Biochemist: The surface to be covered is a mostly helical patch of nonpolar and charged side chains on a MerR family transcriptional regulator from Actinomycetes.

The target reads: MTTLTPAATADRTGVSLDTLRYYEREGLIGPIRRTAGGRRQYTEDDVFWIGLVTCFREAGLGIADLRGFVAMLRAEHSVQDRVAFLRERRTVLEERVEALRRAIKVLDEKIDYYGGA

The starting minibinder reads: SSSDDEEALELAKEIFSPAAERLAREVRRNGSERARRQLIDSARAAVRAMMGPEEANEENVRRLVDVYLPN

Structure prediction before any mutation:
Amino acid sequence: MTTLTPAATADRTGVSLDTLRYYEREGLIGPIRRTAGGRRQYTEDDVFWIGLVTCFREAGLGIADLRGFVAMLRAEHSVQDRVAFLRERRTVLEERVEALRRAIKVLDEKIDYYGGA
Amino acid sequence: SSSDDEEALELAKEIFSPAAERLAREVRRNGSERARRQLIDSARAAVRAMMGPEEANEENVRRLVDVYLPN
């Protein structure tokens, strides 16, 4: 039986104990096994899912998107379906970037207006 | 493999890149074996997510890792 303590899991994956609990609470990993004393036991499969979730979060996916993608992977959707999902999320992110650029332009205009000469 | 496999690998590289840049810098700075292990684990996760578990073989994982830590 190959299980890791929470501390060993945090060291292996590079994520904090609080983050591991958050991932479990949000349904992104788990359910995580417990010892008779109530301590969490992480498997190698759990380490894989922790790494995947963390990697995608660093790439900019929000929790709702992550939850959908994890469900898709667990249901073994085709590579084409996975690619299509990520392209859609990329399009949404591009729209957000453009909205932020517009907001910055508005601020610049107001700064110029109130700053005068 | 097929053109779909190459596209999936390119997307895996894009997803992997932010974590890879952070971890690779740590490896280059201080030789961290922990960071190296995490980088390899993250590459495997990205390949498996985009290409499937059967394609998470050593060749495809090595291809991603080599971009950041060539040996």
């Amino acid at each position: 039986m190959t299980t890791l303590t929470p501390a060993a899991t945090a060291d292996r994956t590079g994520v904090s104990l609080d983050t591991l609990r958050y991932y479990e609470r949000e349904g992104l990993i788990g359910p995580i096994r417990r010892t008779a004393g109530g301590r969490r036991q992480y498997t190698e499969d759990d380490v894989f899912w922790i790494g995947l979730v963390t990697c995608f979060r660093e790439a900019g996916l929000g929790i709702a998107d992550l939850r959908g993608f994890v469900a898709m992977l667990r249901a073994e959707h085709s590579v084409q379906d996975r690619v299509a999902f990520l392209r859609e999320r990329r399009t949404v992110l591009e729209e957000r970037v453009e909205a932020l650029r517009r907001a910055i332009k508005v601020l610049d205009e107001k700064i110029d207006y109130y700053g005068g000469a | 493999s097929s053109s779909d496999d190459e596209e999936a690998l390119e997307l895996a590289k894009e997803i992997f890149s932010p974590a890879a840049e952070r971890l690779a810098r740590e490896v280059r700075r201080n030789g961290s074996e922990r960071a190296r292990r995490q980088l390899i684990d993250s590459a495997r996760a990205a390949v498996r997510a985009m290409m499937g578990p059967e394609e998470a073989n050593e060749e495809n994982v090595r291809r991603l890792v080599d971009v950041y830590l060539p040996n």

Structural biologist: Every structure and outcome here is calculated, not measured. The starting binder has no reliably predicted position on the target.

Biochemist: What does the first step, with binder mutations E7Q, A45Y and M50Y, do?

Structural biologist: The original residues have no dependable contacts, and the variant underperforms the start in silico. Its placement is also uncertain, leaving no structural explanation.

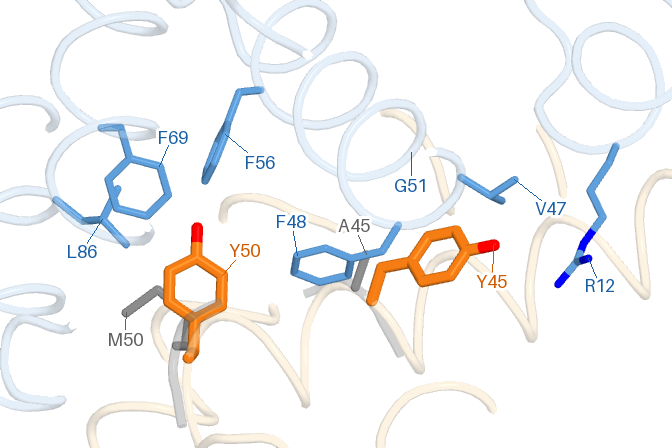
M50Y and A45Y with target F48, F56, F69 and L86; old side chains are gray, new ones orange and target residues blue. Here and below, any dashes link polar atoms that lie close in one sampled model; the text goes by what most predictions agree on, which may be fewer bonds.

Biochemist: And A8E, L11F and R34N?

Structural biologist: Again the old residues have no known partners. The calculation disfavors this set, which still finds no definite position, so the start stays.

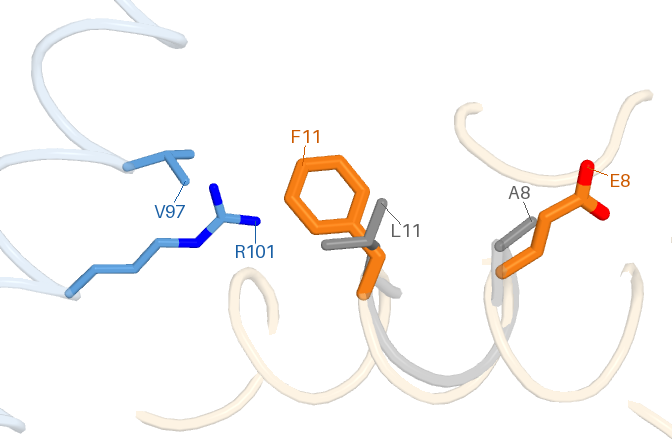
L11F and A8E with target V97 and R101, the old binder overlaid on the new pose.

Biochemist: What about A46V, in the binder's second helix?

Structural biologist: A46 has no assignable contacts. The variant is far superior by the score and becomes the best design so far. The binder now docks convincingly, with V46 against target C55. The larger nonpolar side chain probably helps seat the helix.

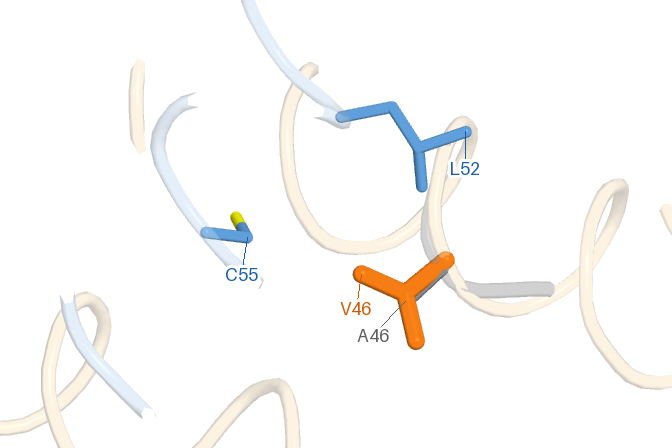
A46V with target L52 and C55.

Biochemist: On top of that, D4E, A19R and V67L?

Structural biologist: D4 hydrogen-bonds to target Q80, the backbone of A19 to target E58, and V67 has no lasting partner. This is expected to be a stronger binder, and all three mutations carry forward. E4 retains Q80, while L67 stays off the target. R19 forms a salt bridge with target E58, lies along T54 and C55, and hydrogen-bonds to the T13 backbone. Binder R34 also gains a hydrogen bond to the backbone of target D11. Arginine's reach and charge may explain the gain, but no mutation is isolated.

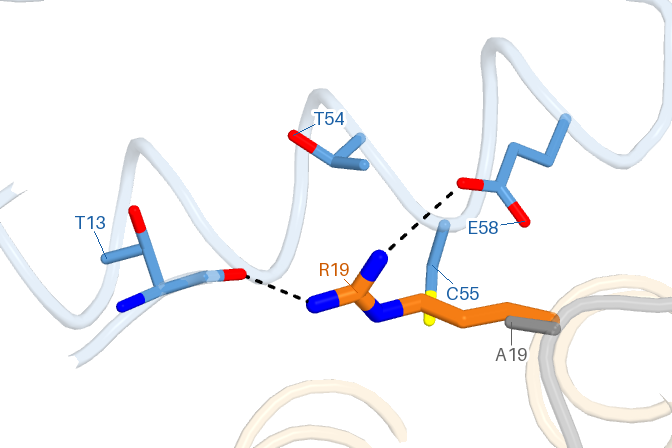
A19R with target T13, T54, C55 and E58.

Biochemist: How do L11I, R48E and M50F fare?

Structural biologist: L11 rests on target V83 and L86, R48 on target F48, and M50 on target L86. The combination is computed to be unfavorable. F50 adds target F56 and F69, I11 loses V83, and E48 still meets F48. Lost packing or the reversed charge could be responsible.

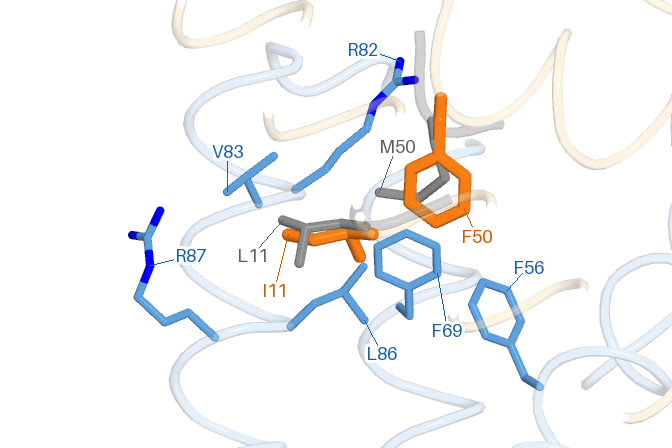
M50F and L11I with target F56, F69, V83 and L86.

Biochemist: Take I15V, A49E and M50L.

Structural biologist: I15 touches target C55 and F56, and M50 target L86. A49 sits against target L52 and L73, its backbone hydrogen-bonded to R82. The variant is far inferior by the score. V15 keeps its partners, L50 adds F56, and E49 trades L73 for a salt bridge with R82. Putting charge among nonpolar groups may be costly, though the other mutations could contribute.

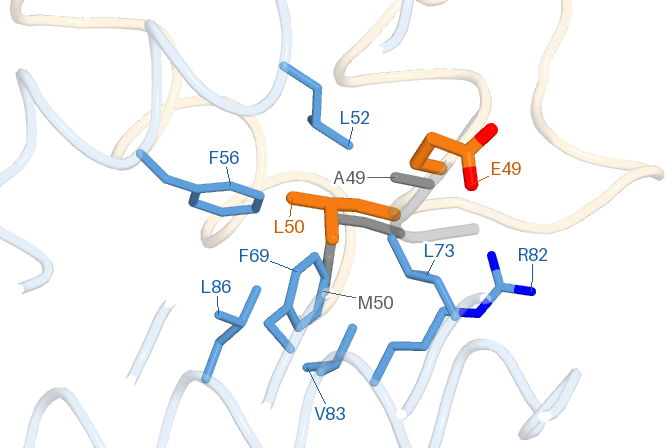
M50L and A49E with target L52, F56, L73, R82 and L86.

Biochemist: What happens with M51A, in a binder loop?

Structural biologist: M51 only grazes target V79 and R82. Alanine underperforms in silico. It makes no lasting contact, and hydrogen bonds from binder E4 and R34 disappear, so methionine may help steady the overall pose.

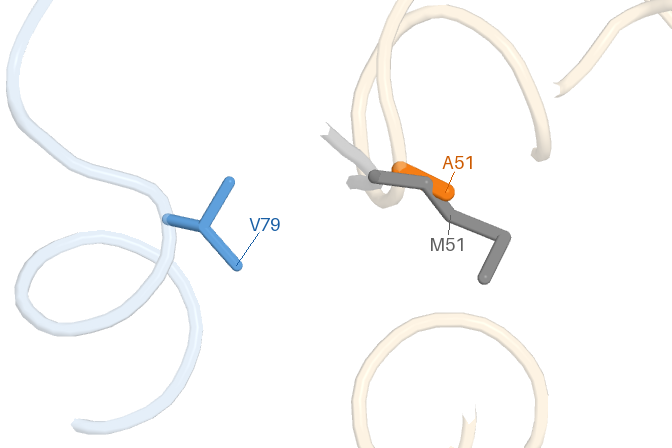
M51A with target V79.

Biochemist: And S42R, in the second helix?

Structural biologist: S42 just brushes target C55. The calculation strongly disfavors arginine. R42 reaches target G51, T54, C55 and the T13 backbone, while binder R19 loses T13, T54 and C55. The two arginines apparently compete for one site.

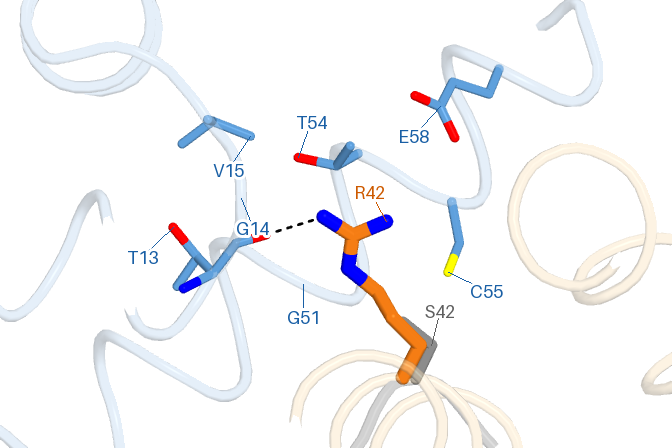
S42R with target T13, G51, T54 and C55.

Biochemist: What does A49F do?

Structural biologist: It replaces the alanine beside target L52, L73 and R82, and is expected to give a weaker binder. The ring keeps those partners and adds target F56, F69 and L86, but binder R34 loses its hydrogen bond to target D11. Perhaps the bulk shifts the helix.

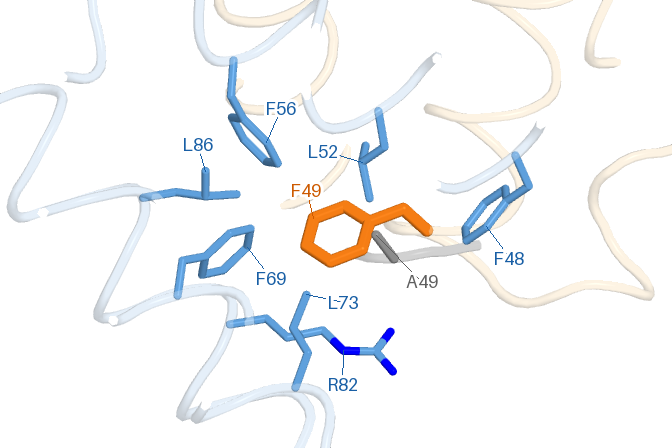
A49F with target L52, F56, F69, L73, R82 and L86.

Biochemist: How about E4N?

Structural biologist: E4 leans on target Q80 and hydrogen-bonds to it. The result is about level by the score, so E4 stays. N4 keeps the contact without the bond, suggesting that bond matters little.

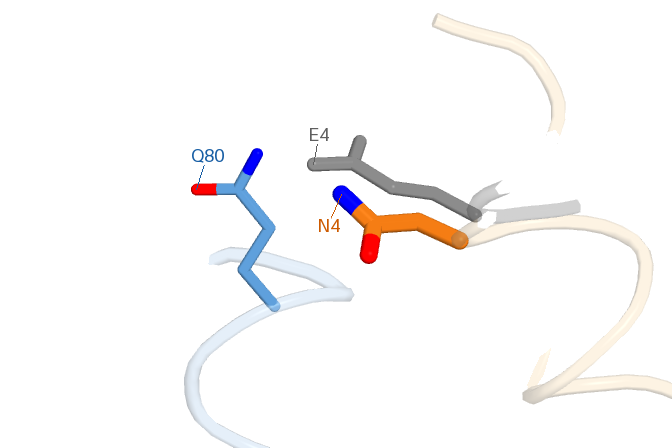
E4N with target Q80.

Biochemist: Consider E14R, R19P and E33R together.

Structural biologist: E14 pairs with target R90, R19 engages target T13, T54, C55 and E58, and E33 has no regular partner. This step is computed to be highly unfavorable. R14 puts positive charge beside R90, P19 touches C55 and E58 without the polar bonds, and R33 remains unengaged. Binder I15 and V46 both lose target C55. Repulsion, lost bonds and proline's strain on a helix are all plausible causes.

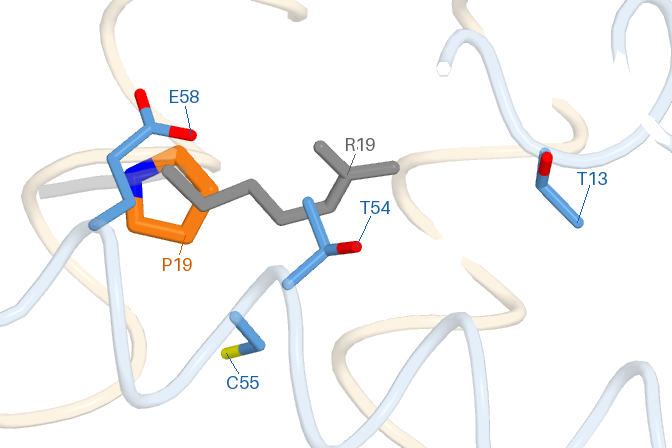
R19P with target T13, T54, C55 and E58.

Biochemist: What about S42N?

Structural biologist: The serine has only that faint contact with target C55. Asparagine outperforms it in silico, giving a new best design so far. N42 fits against C55, probably filling space that serine leaves without displacing binder R19 as arginine does.

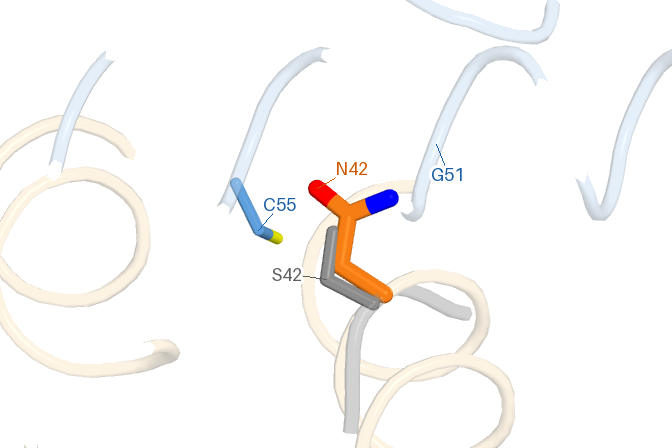
S42N with target G51 and C55.

Biochemist: From there, E7K?

Structural biologist: E7 lies on target V83 and forms a salt bridge with R87. The calculation has no clear preference, and E7 is retained. K7 hardly reaches R87, so the bridge seems dispensable, perhaps because water weakens such pairs.

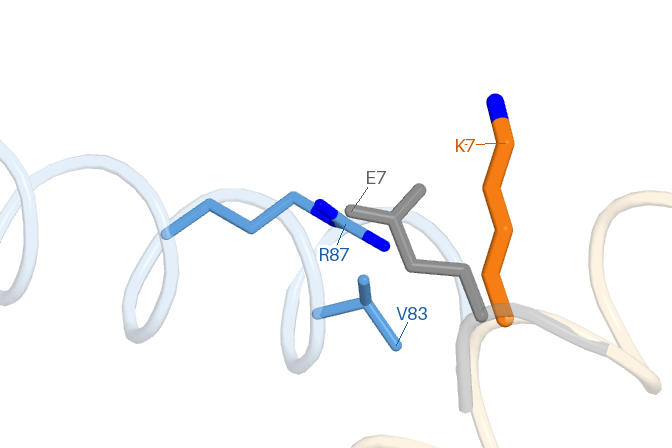
E7K with target V83 and R87.

Biochemist: And I15F, in the first helix?

Structural biologist: I15 nestles against target C55 and F56. Phenylalanine performs about equally in silico and is not adopted. It keeps F56 and adds target A59, L61, L86 and R90, while binder F16 picks up C55. Binder P18, R34 and A45 each lose a contact, so gains and losses may cancel.

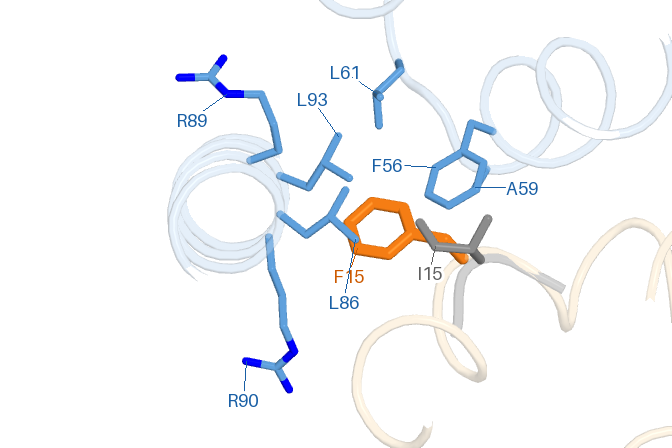
I15F with target F56, A59, L61, L86 and R90.

Biochemist: What comes of R34H?

Structural biologist: R34 rests against target D11 in a salt bridge. The mutation is computed to be roughly neutral, so arginine stays. H34 scarcely meets D11, suggesting that this pair also contributes little.

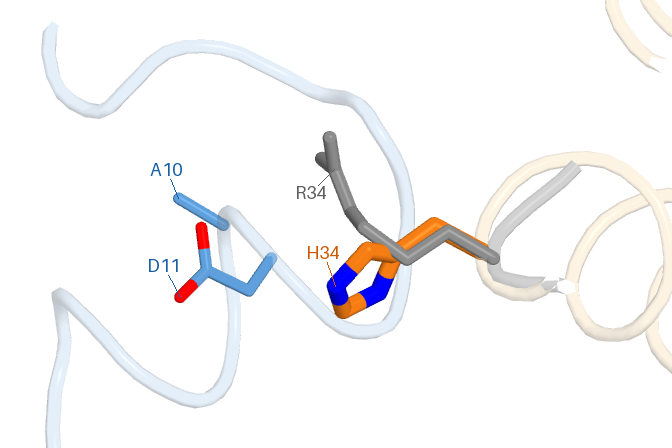
R34H with target A10 and D11.

Biochemist: And I15L?

Structural biologist: Starting again from isoleucine on target C55 and F56, leucine is inferior by the score. It holds only F56, and binder M50 loses target F69. Leucine seems to give up C55 without the compensation phenylalanine finds.

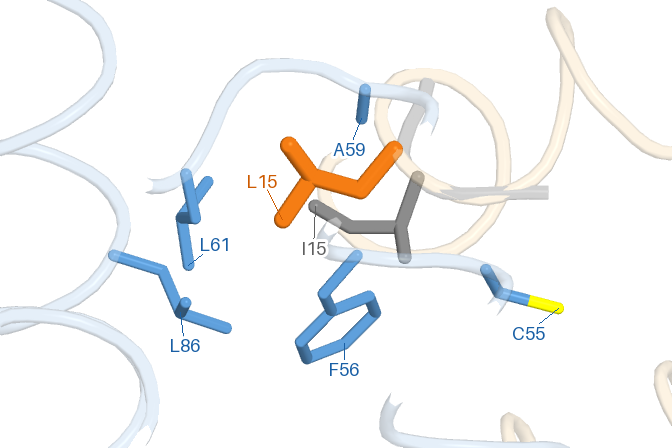
I15L with target C55 and F56.

Biochemist: What about R34Q, Q38A and A45L?

Structural biologist: R34 pairs with target D11, Q38 touches target T13 and hydrogen-bonds to the D11 backbone, and A45 fits against target F48 and L52. This is expected to be a much weaker binder, and it can no longer be placed reliably. Since histidine is tolerated at 34, I suspect crowding by L45 or the loss of Q38, but cannot separate them.

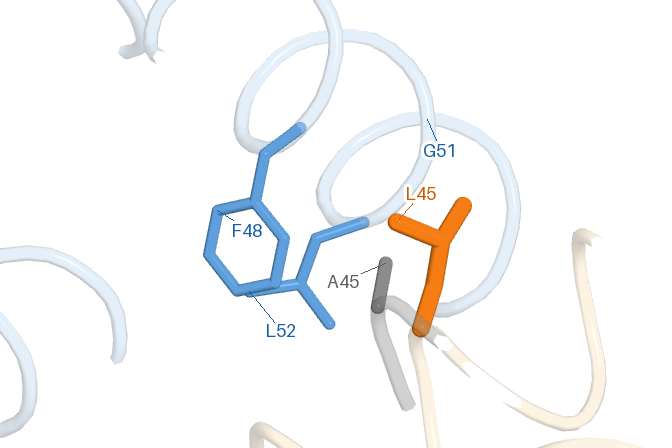
A45L with target F48, G51 and L52.

Biochemist: Which design is best overall?

Structural biologist: The one carrying D4E, A19R, S42N, A46V and V67L. It is far superior to the start by the score, with a confidently predicted interface.

Its sequence is: SSSEDEEALELAKEIFSPRAERLAREVRRNGSERARRQLIDNARAVVRAMMGPEEANEENVRRLVDLYLPN

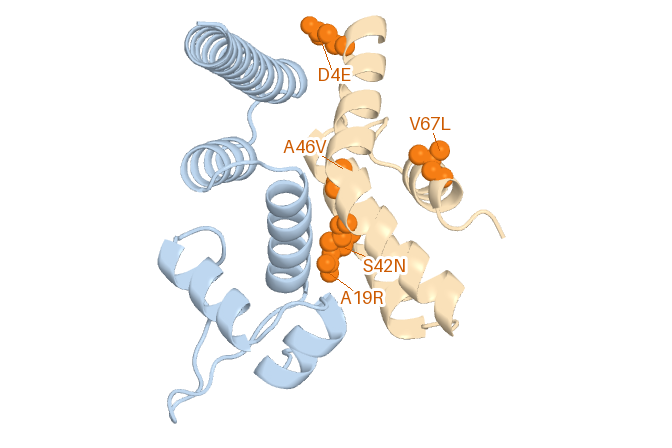
The final complex, with the target pale blue, the binder pale orange and side chains differing from the start as orange spheres.

Biochemist: So what does this target want from a binder?

Structural biologist: The predictions favor close-fitting side chains around target C55: valine at binder position 46, asparagine at 42, and isoleucine at 15, where phenylalanine does about as well. They favor keeping M51 and the small A49 against target L52 and L73. Binder L11, A45 and M50 complete the nonpolar face, though none is tested alone.

Among polar contacts, the favored design has R19 against target E58, E14 against target R90 and Q38 against the target's D11 backbone, each supported only by combined mutations. Binder positions 4, 7 and 34 appear more forgiving.

The calculations argue against arginine at 42, phenylalanine at 49 and leucine at 15, and less certainly against charge at 49, positive charge at 14, proline at 19 and bulk at 45. Extra contacts do not earn a better prediction by themselves, especially when they displace a neighbor's.